The target was the archaeal VapC9 PIN-like domain-containing protein: MQEILVDACGWAALIEGRINLDHGMQSVVGPFQLILLDTVEAELVKLEEKNRSNLLLDLLRQKAQIMEAKEGHGKHTDDQLFVIAKEKDIPVLTIDKELKKRLHHAGCSVIEVLGGKRLRLIE

The starting design was a 69-residue minibinder: MTERERRILAILWRIEDEADERLERLFEREDRGGEDPARVERMIQAVEAFKDGILAQIFAVARPARARQ

Co-folded model of the target and the binder:
């Protein structure tokens, strides 16, 4: 079971591209478990409101294991995702280019959304 | 990390970004249709292989400097 950290922009891109979560993710990592930080969930709620879009947050909450961000992980979600990904050696679903570079330089994997339609694991 | 390594990584990441942009355009051509789908797929595979080569160079510069000495 591959754990995957969810970044807000990665989830939004996946939903906006209408990618089937189960089939798409299983094709790149096999059986998987999404991990959703409470701080990332808060960002997604704000993003839904700002864009007047449905990001299927009920589905995300149903599929993901909720994780509370800890004080030692920093204040910003990028820092929290980075620290947890490095500690647990698990990939992050994101399209944020700076977070991607930071993760790769640290030896972490990234799952990216390409062309708005495809997932790709970069180890 | 040395200044030279940092500059090399900046160039390699820019090249990786350009490969991603090319892939996105190829995916659009694939979705649009009207071209031989096997040819478009071969183009996609070629750009993916190129991107993988660039990523391997990035990882060689970024990750192993201390471990290899």
């Amino acid at each position: 079971m591959q754990e995957i950290l969810v970044d807000a922009c990665g989830w939004a891109a996946l939903i906006e591209g209408r990618i089937n979560l189960d089939h798409g993710m299983q094709s790149v990592v096999g059986p998987f478990q999404l991990i959703l930080l409470d701080t990332v969930e808060a960002e997604l709620v704000k993003l839904e409101e700002k864009n007047r879009s449905n990001l299927l947050l009920d589905l995300l909450r149903q599929k993901a294991q909720i994780m509370e961000a800890k004080e030692g992980h920093g204040k910003h979600t990028d820092d929290q995702l980075f620290v947890i990904a490095k500690e647990k050696d698990i990939p992050v679903l994101t399209i944020d280019k700076e977070l991607k570079k930071r993760l790769h330089h640290a030896g972490c994997s990234v799952i990216e959304v390409l062309g708005g339609k495809r997932l790709r694991l970069i180890e | 990390m040395t200044e030279r390594e940092r500059r090399i990584l900046a160039i390699l990441w820019r090249i990786e970004d350009e490969a991603d942009e090319r892939l996105e355009r190829l995916f659009e051509r694939e979705d649009r249709g009207g071209e031989d789908p096997a040819r478009v797929e071969r183009m996609i595979q070629a750009v993916e292989a190129f991107k993988d080569g660039i990523l391997a160079q990035i990882f060689a510069v970024a990750r192993p400097a201390r471990a290899r000495q």

The binder's two helices faced a site running from Lys97 to Glu123 of the target. Its helical part carried lysines, His104 and His105, while its strands mixed nonpolar Leu114 and Ile122 with charged Glu112, Lys117, Arg118 and Arg120. All structures and binding changes came from computational prediction, not measurement. Each candidate was compared with the parent sequence, the best design up to that point.

## Candidate 1

Glu48Thr/Lys51Phe/Ala62Gln ranked far worse than the starting design. Binder Lys51 had formed a salt bridge with target Glu112, Ala62 had rested against His105, and Glu48 had grazed Arg120. Phenylalanine could not keep that bridge, but without a reliable pose the cause stayed uncertain.

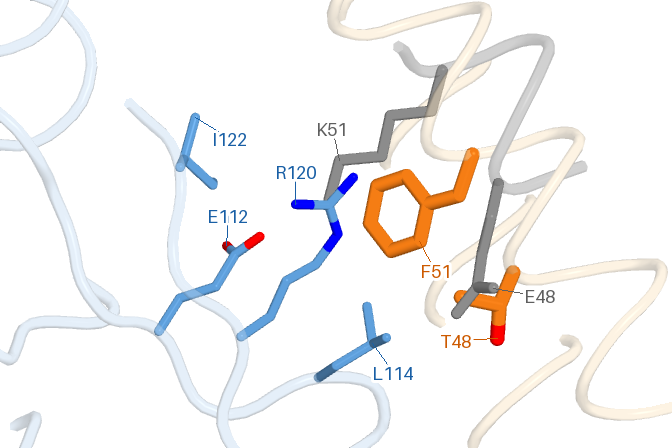
Lys51Phe and Glu48Thr near target Glu112 and Arg120, with old side chains gray, new ones orange and target residues blue. Throughout, dashed lines are the polar contacts of just the one model drawn; some don't hold up in repeat predictions, and the text doesn't count them.

## Candidate 2

Leu23Tyr/Asp52Ala/Arg63Tyr had a strongly negative predicted effect and left the binder's placement uncertain. Alanine removed the charge that had paired with target Arg120. The tyrosines replaced Arg63, which had hydrogen-bonded to the target's His104 backbone, and Leu23, which had brushed Leu114.

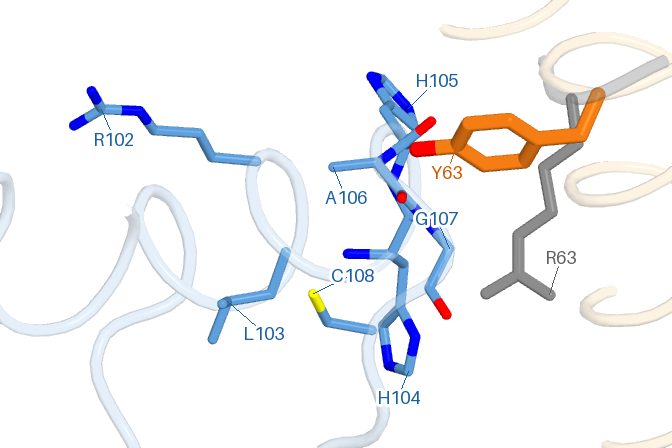
Arg63Tyr, overlaid on the parent's pose, beside target His104 and Gly107.

## Candidate 3

Phe27Asp greatly underperformed in silico. The ring had lain against target Leu114, Gly115 and Arg118, and without it no dependable pose emerged. This patch probably needed a broad nonpolar surface that a small carboxylate could not supply, even with an arginine nearby.

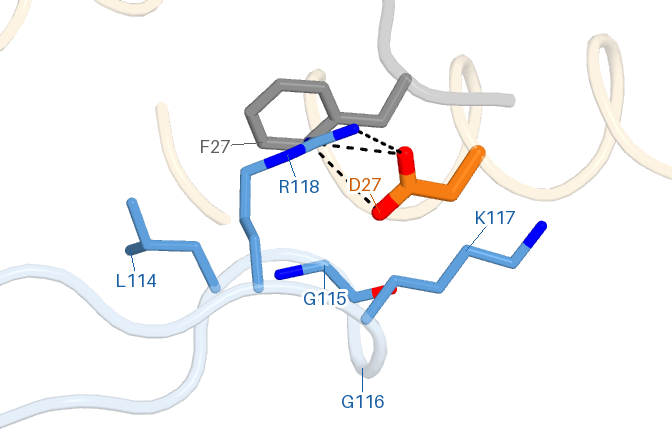
Phe27Asp with target Leu114, Gly115 and Arg118.

## Candidate 4

Glu48Ile/Asp52Glu/Phe59Arg ranked better and became the parent sequence. Ile48 packed against target Leu114, while Glu52 kept the Arg120 bridge and reached Ile122. Arg59 retained the contact with target Glu123 but not His104.

The pose shifted: binder Leu23 settled on Leu114, Phe27 reached Lys117 and Glu41 paired with Arg118, while Glu16 and Asp20 lost their bridges to target Lys100. Better burial of Leu114 plausibly helped, though no mutation was isolated.

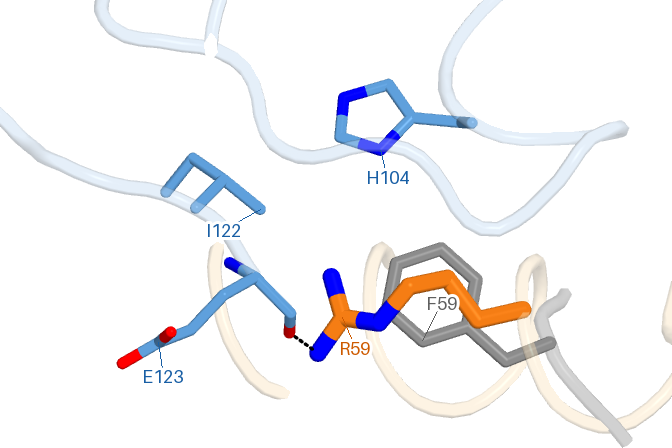
Phe59Arg with target His104, Ile122 and Glu123.

## Candidate 5

Glu24Ser/Glu52Ile/Leu55Thr was predicted to diminish binding sharply. Ser24 met target Gly115, but Ile52 could no longer form a salt bridge with Arg120. Thr55 hydrogen-bonded to that arginine while giving up leucine's contact with His104, and binder Trp13 lost its hydrogen bond to target His105. The losses apparently outweighed the gains.

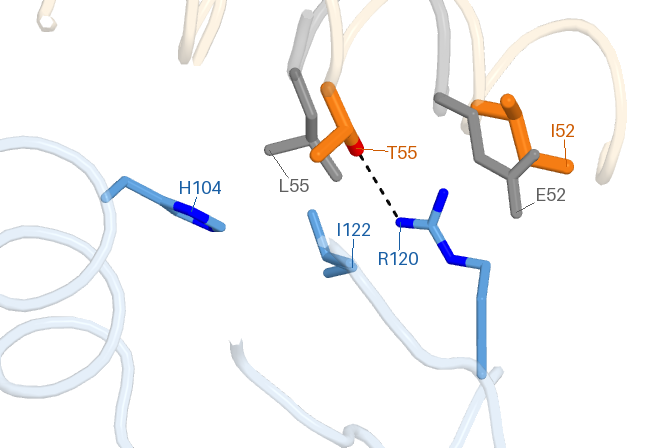
Leu55Thr and Glu52Ile near target His104, Arg120 and Ile122.

## Candidate 6

Glu24Asp/Phe27Glu/Lys51Tyr ranked far worse and could not be placed reliably. An acid again replaced the ring covering target Leu114, echoing candidate 3, and Tyr51 removed the charge paired with target Glu112. Binder Glu24 had only skimmed Gly115.

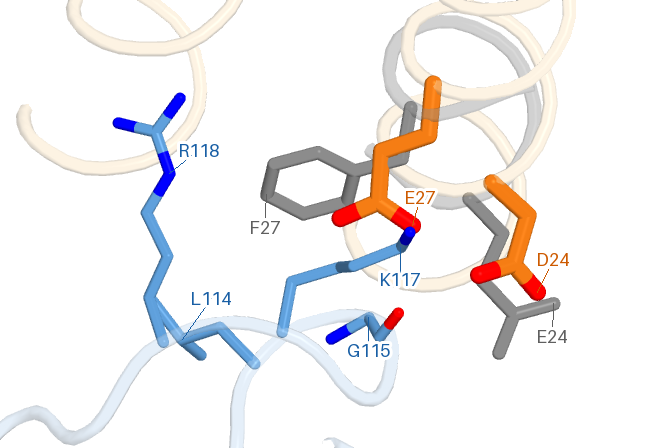
Phe27Glu and Glu24Asp, overlaid on the parent's pose, near target Leu114 and Gly115.

## Candidate 7

The predicted effect of Asp20Glu/Glu52Ser/Leu55Glu was strongly negative. Ser52 hydrogen-bonded to target Arg120, and Glu55 took over the salt bridge but left His104. Both new glutamates lay near target Glu112, and binder Lys51 approached Arg120, so repulsion between like charges probably contributed.

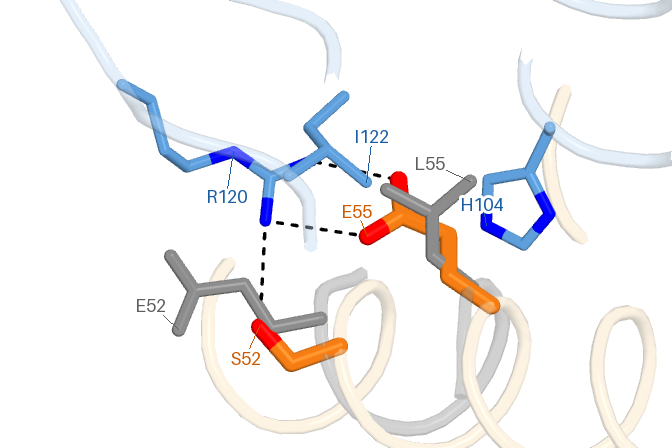
Leu55Glu and Glu52Ser with target His104, Arg120 and Ile122.

## Candidate 8

Arg25Ala/Lys51Gln/Leu55Phe outperformed the parent sequence in silico and replaced it. Phe55 kept leucine's contacts with target His104 and Ile122 and added Arg120. Gln51 exchanged lysine's Glu112 bridge and Leu114 contact for a hydrogen bond to Arg120, which binder Glu52 released along with Ile122. Elsewhere, binder Leu9 reached His105 and Glu30 paired with Lys117.

The broader ring may have filled the site better, though the credit could not be divided. Position 25 made no lasting target contact before or after.

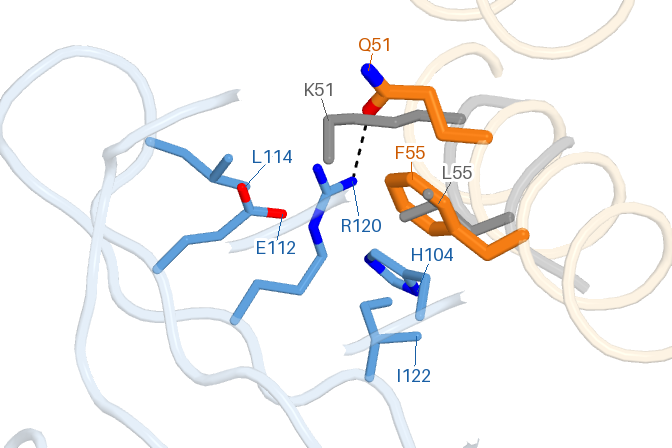
Leu55Phe and Lys51Gln among target His104, Glu112, Arg120 and Ile122.

## Candidate 9

Phe27Val/Asp31Glu/Phe55Glu underperformed severely in silico, yielding no trustworthy pose. Glu31 preserved the charge that had paired with target Lys117, so the likelier cause was the removal of two rings, one from target Leu114 and one from His104 and Ile122.

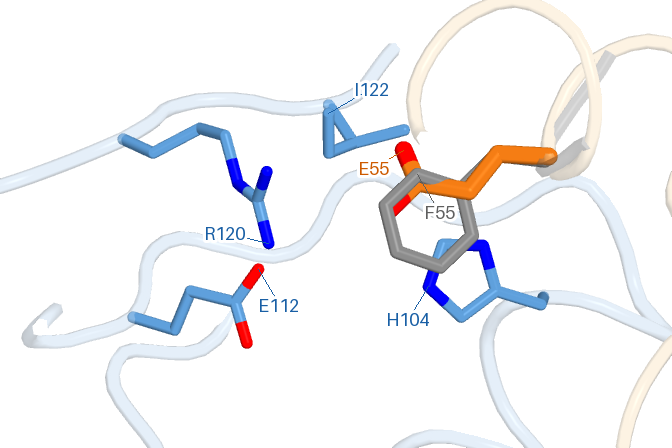
Phe55Glu, overlaid on the parent's pose, near target His104, Arg120 and Ile122.

## Candidate 10

Phe55Leu/Ala62Pro/Pro64Glu ranked much worse. Leu55 touched target His104 and Ile122 but not Arg120, and positions 62 and 64 let go of His105 and Ala106. New salt bridges to target Lys100 and Lys101 did not compensate. Proline, lacking a backbone amide hydrogen, may also have distorted the second helix at position 62.

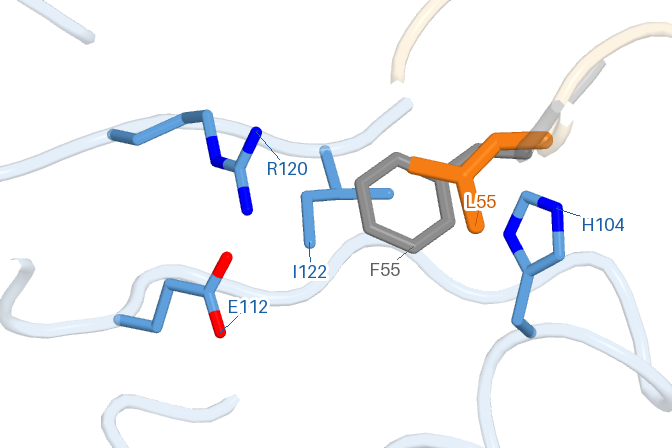
Phe55Leu with target His104, Arg120 and Ile122.

## Candidate 11

Trp13Tyr/Gln45Glu/Phe55His was predicted to diminish binding greatly. Tyr13 kept tryptophan's contacts with target Lys101 and His105 but missed His104, and His55 held only Ile122. Binder Arg59 also lost its hydrogen bond to His104. Uncovering that histidine may have cost more than Glu45 gained by pairing with target Arg118.

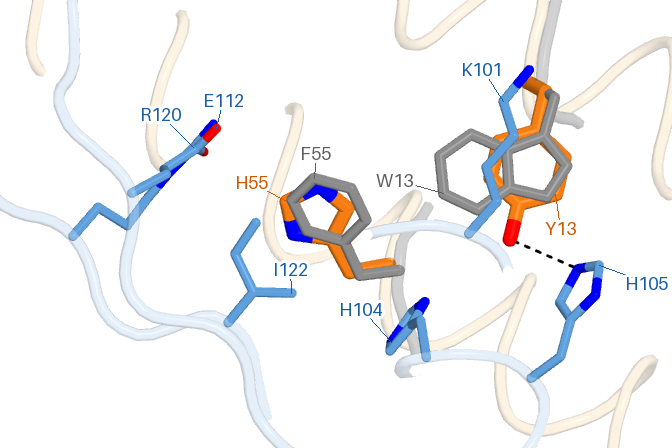
Trp13Tyr and Phe55His near target Lys101, His104, His105 and Ile122.

## Candidate 12

Trp13Glu alone had a large negative predicted effect. Glutamate still touched target Lys101 and hydrogen-bonded to His105, but it missed His104, and binder Arg59 lost its hold on His104 and Cys108. Tryptophan's value therefore seemed to lie in its wide ring system more than in its hydrogen bond.

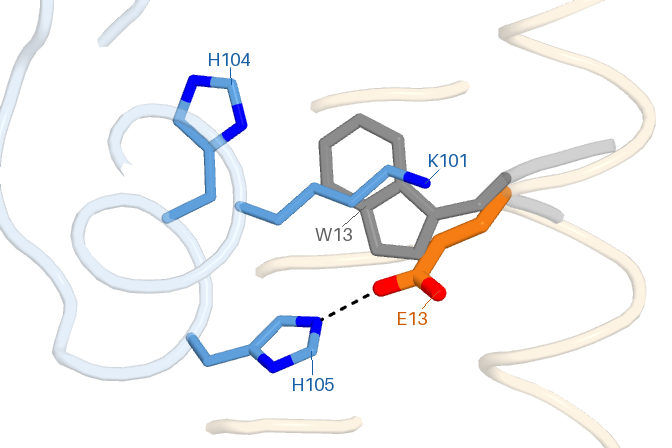
Trp13Glu with target Lys101, His104 and His105.

## Candidate 13

Asp31Glu/Glu41Trp/Arg59Trp ranked far worse, with no reliable placement. Position 31 stayed acidic, but Trp41 removed a charged partner of target Arg118. Arg59 had hydrogen-bonded to target His104 and the Cys108 backbone, an arrangement that a rigid indole with one donor was unlikely to reproduce.

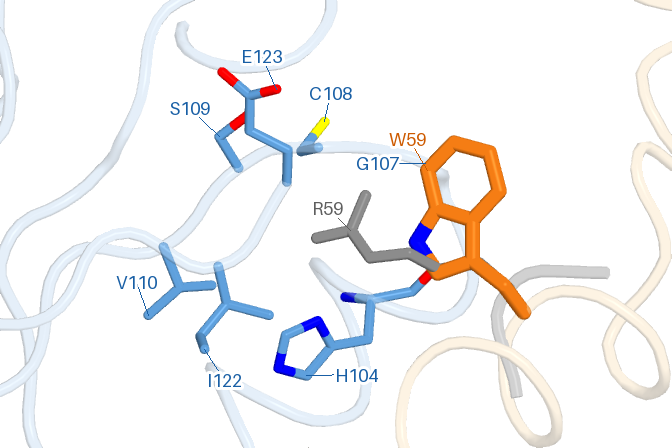
Arg59Trp near target His104, Cys108 and Glu123.

## Candidate 14

Phe55Asn underperformed by a wide margin in silico. Asparagine hydrogen-bonded to target His104 and still touched Ile122, but the packing against Arg120 vanished, as did binder Leu9's contact with His105. Added polar bonds apparently could not replace a large hydrophobic side chain here.

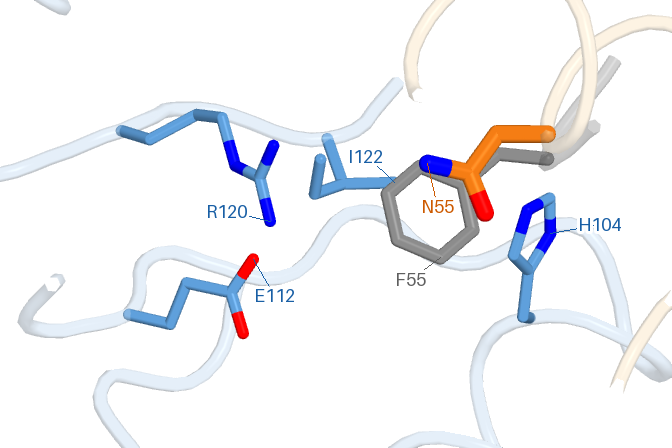
Phe55Asn with target His104, Arg120 and Ile122.

## Candidate 15

For Trp13Asn/Glu30Met/Glu41Gln, the predicted effect was strongly negative and the pose uncertain. The mutations removed the ring lying on the target helix and neutralized two acids that between them had paired with target Lys117 and Arg118. Given candidate 12, losing tryptophan may have been enough.

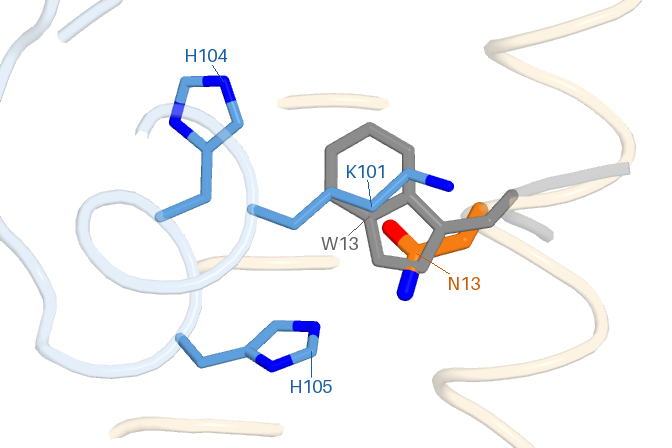
Trp13Asn beside target Lys101, His104 and His105.

## Candidate 16

Pro64Glu was predicted to boost binding and was carried forward. Proline had touched target Ala106, whereas glutamate made no persistent contact. Instead, binder Arg66 packed against Ala106 and hydrogen-bonded to the His105 backbone. Binder Arg59 moved its packing from His104 to Gly107, and Leu9 left His105.

The benefit thus seemed indirect, perhaps from a more regular helix end. It also suggested that candidate 10 had suffered from one or both of its other mutations.

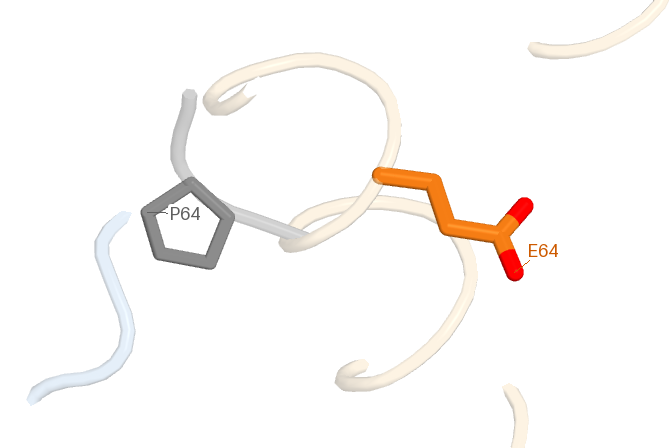
Pro64Glu, with the old binder overlaid on the new pose and no target residue close enough to draw.

## Candidate 17

Trp13Asn/Phe27Asp/Phe55Asn ranked far worse and gave no credible pose. Small polar side chains replaced the three rings that had covered target His104, His105, Leu114 and Ile122, and the result agreed with the earlier single mutations at each position.

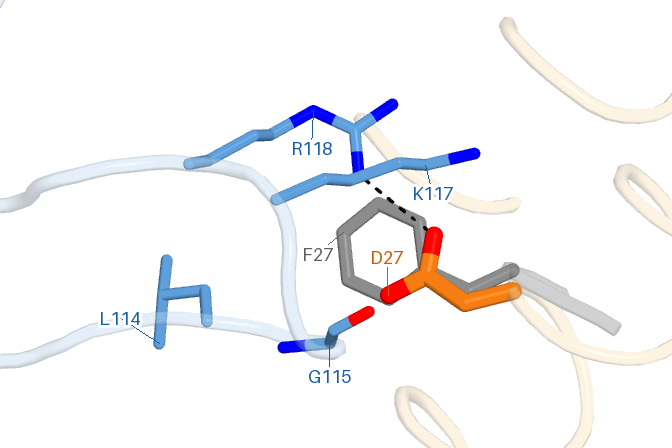
Phe27Asp near target Leu114, Gly115 and Arg118.

## The final design

Candidate 16 was the best overall and ranked far better than the start: MTERERRILAILWRIEDEADERLEALFEREDRGGEDPARVERMIQAVIAFQEGIFAQIRAVAREARARQ

It carried Arg25Ala/Glu48Ile/Lys51Gln/Asp52Glu/Leu55Phe/Phe59Arg/Pro64Glu, and its interface was predicted with confidence.

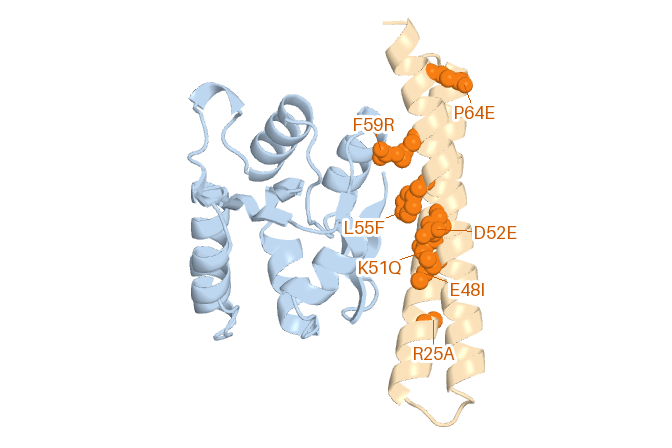
The final complex, with the target pale blue, the binder pale orange and side chains that differ from the start as orange spheres.

The predictions favored three large aromatic anchors on the binder, each supported by a single mutation: Trp13 on target Lys101, His104 and His105; Phe27 on Leu114, Gly115 and Arg118; and Phe55 on His104, Arg120 and Ile122.

With less direct evidence, they favored nonpolar Leu23 and Ile48 around target Leu114, and acids at binder positions 17, 30, 31 and 41 facing Lys97, Lys117 and Arg118. Hydrogen bonds completed the interface, from binder Gln51 to Arg120 and from Arg59 and Arg66 to the target's His104–Cys108 stretch.

They disfavored small or polar replacements for the anchors, even ones that formed hydrogen bonds, and probably extra negative charge near target Glu112. Proline was also disfavored late in the second helix, at position 64 and possibly at 62.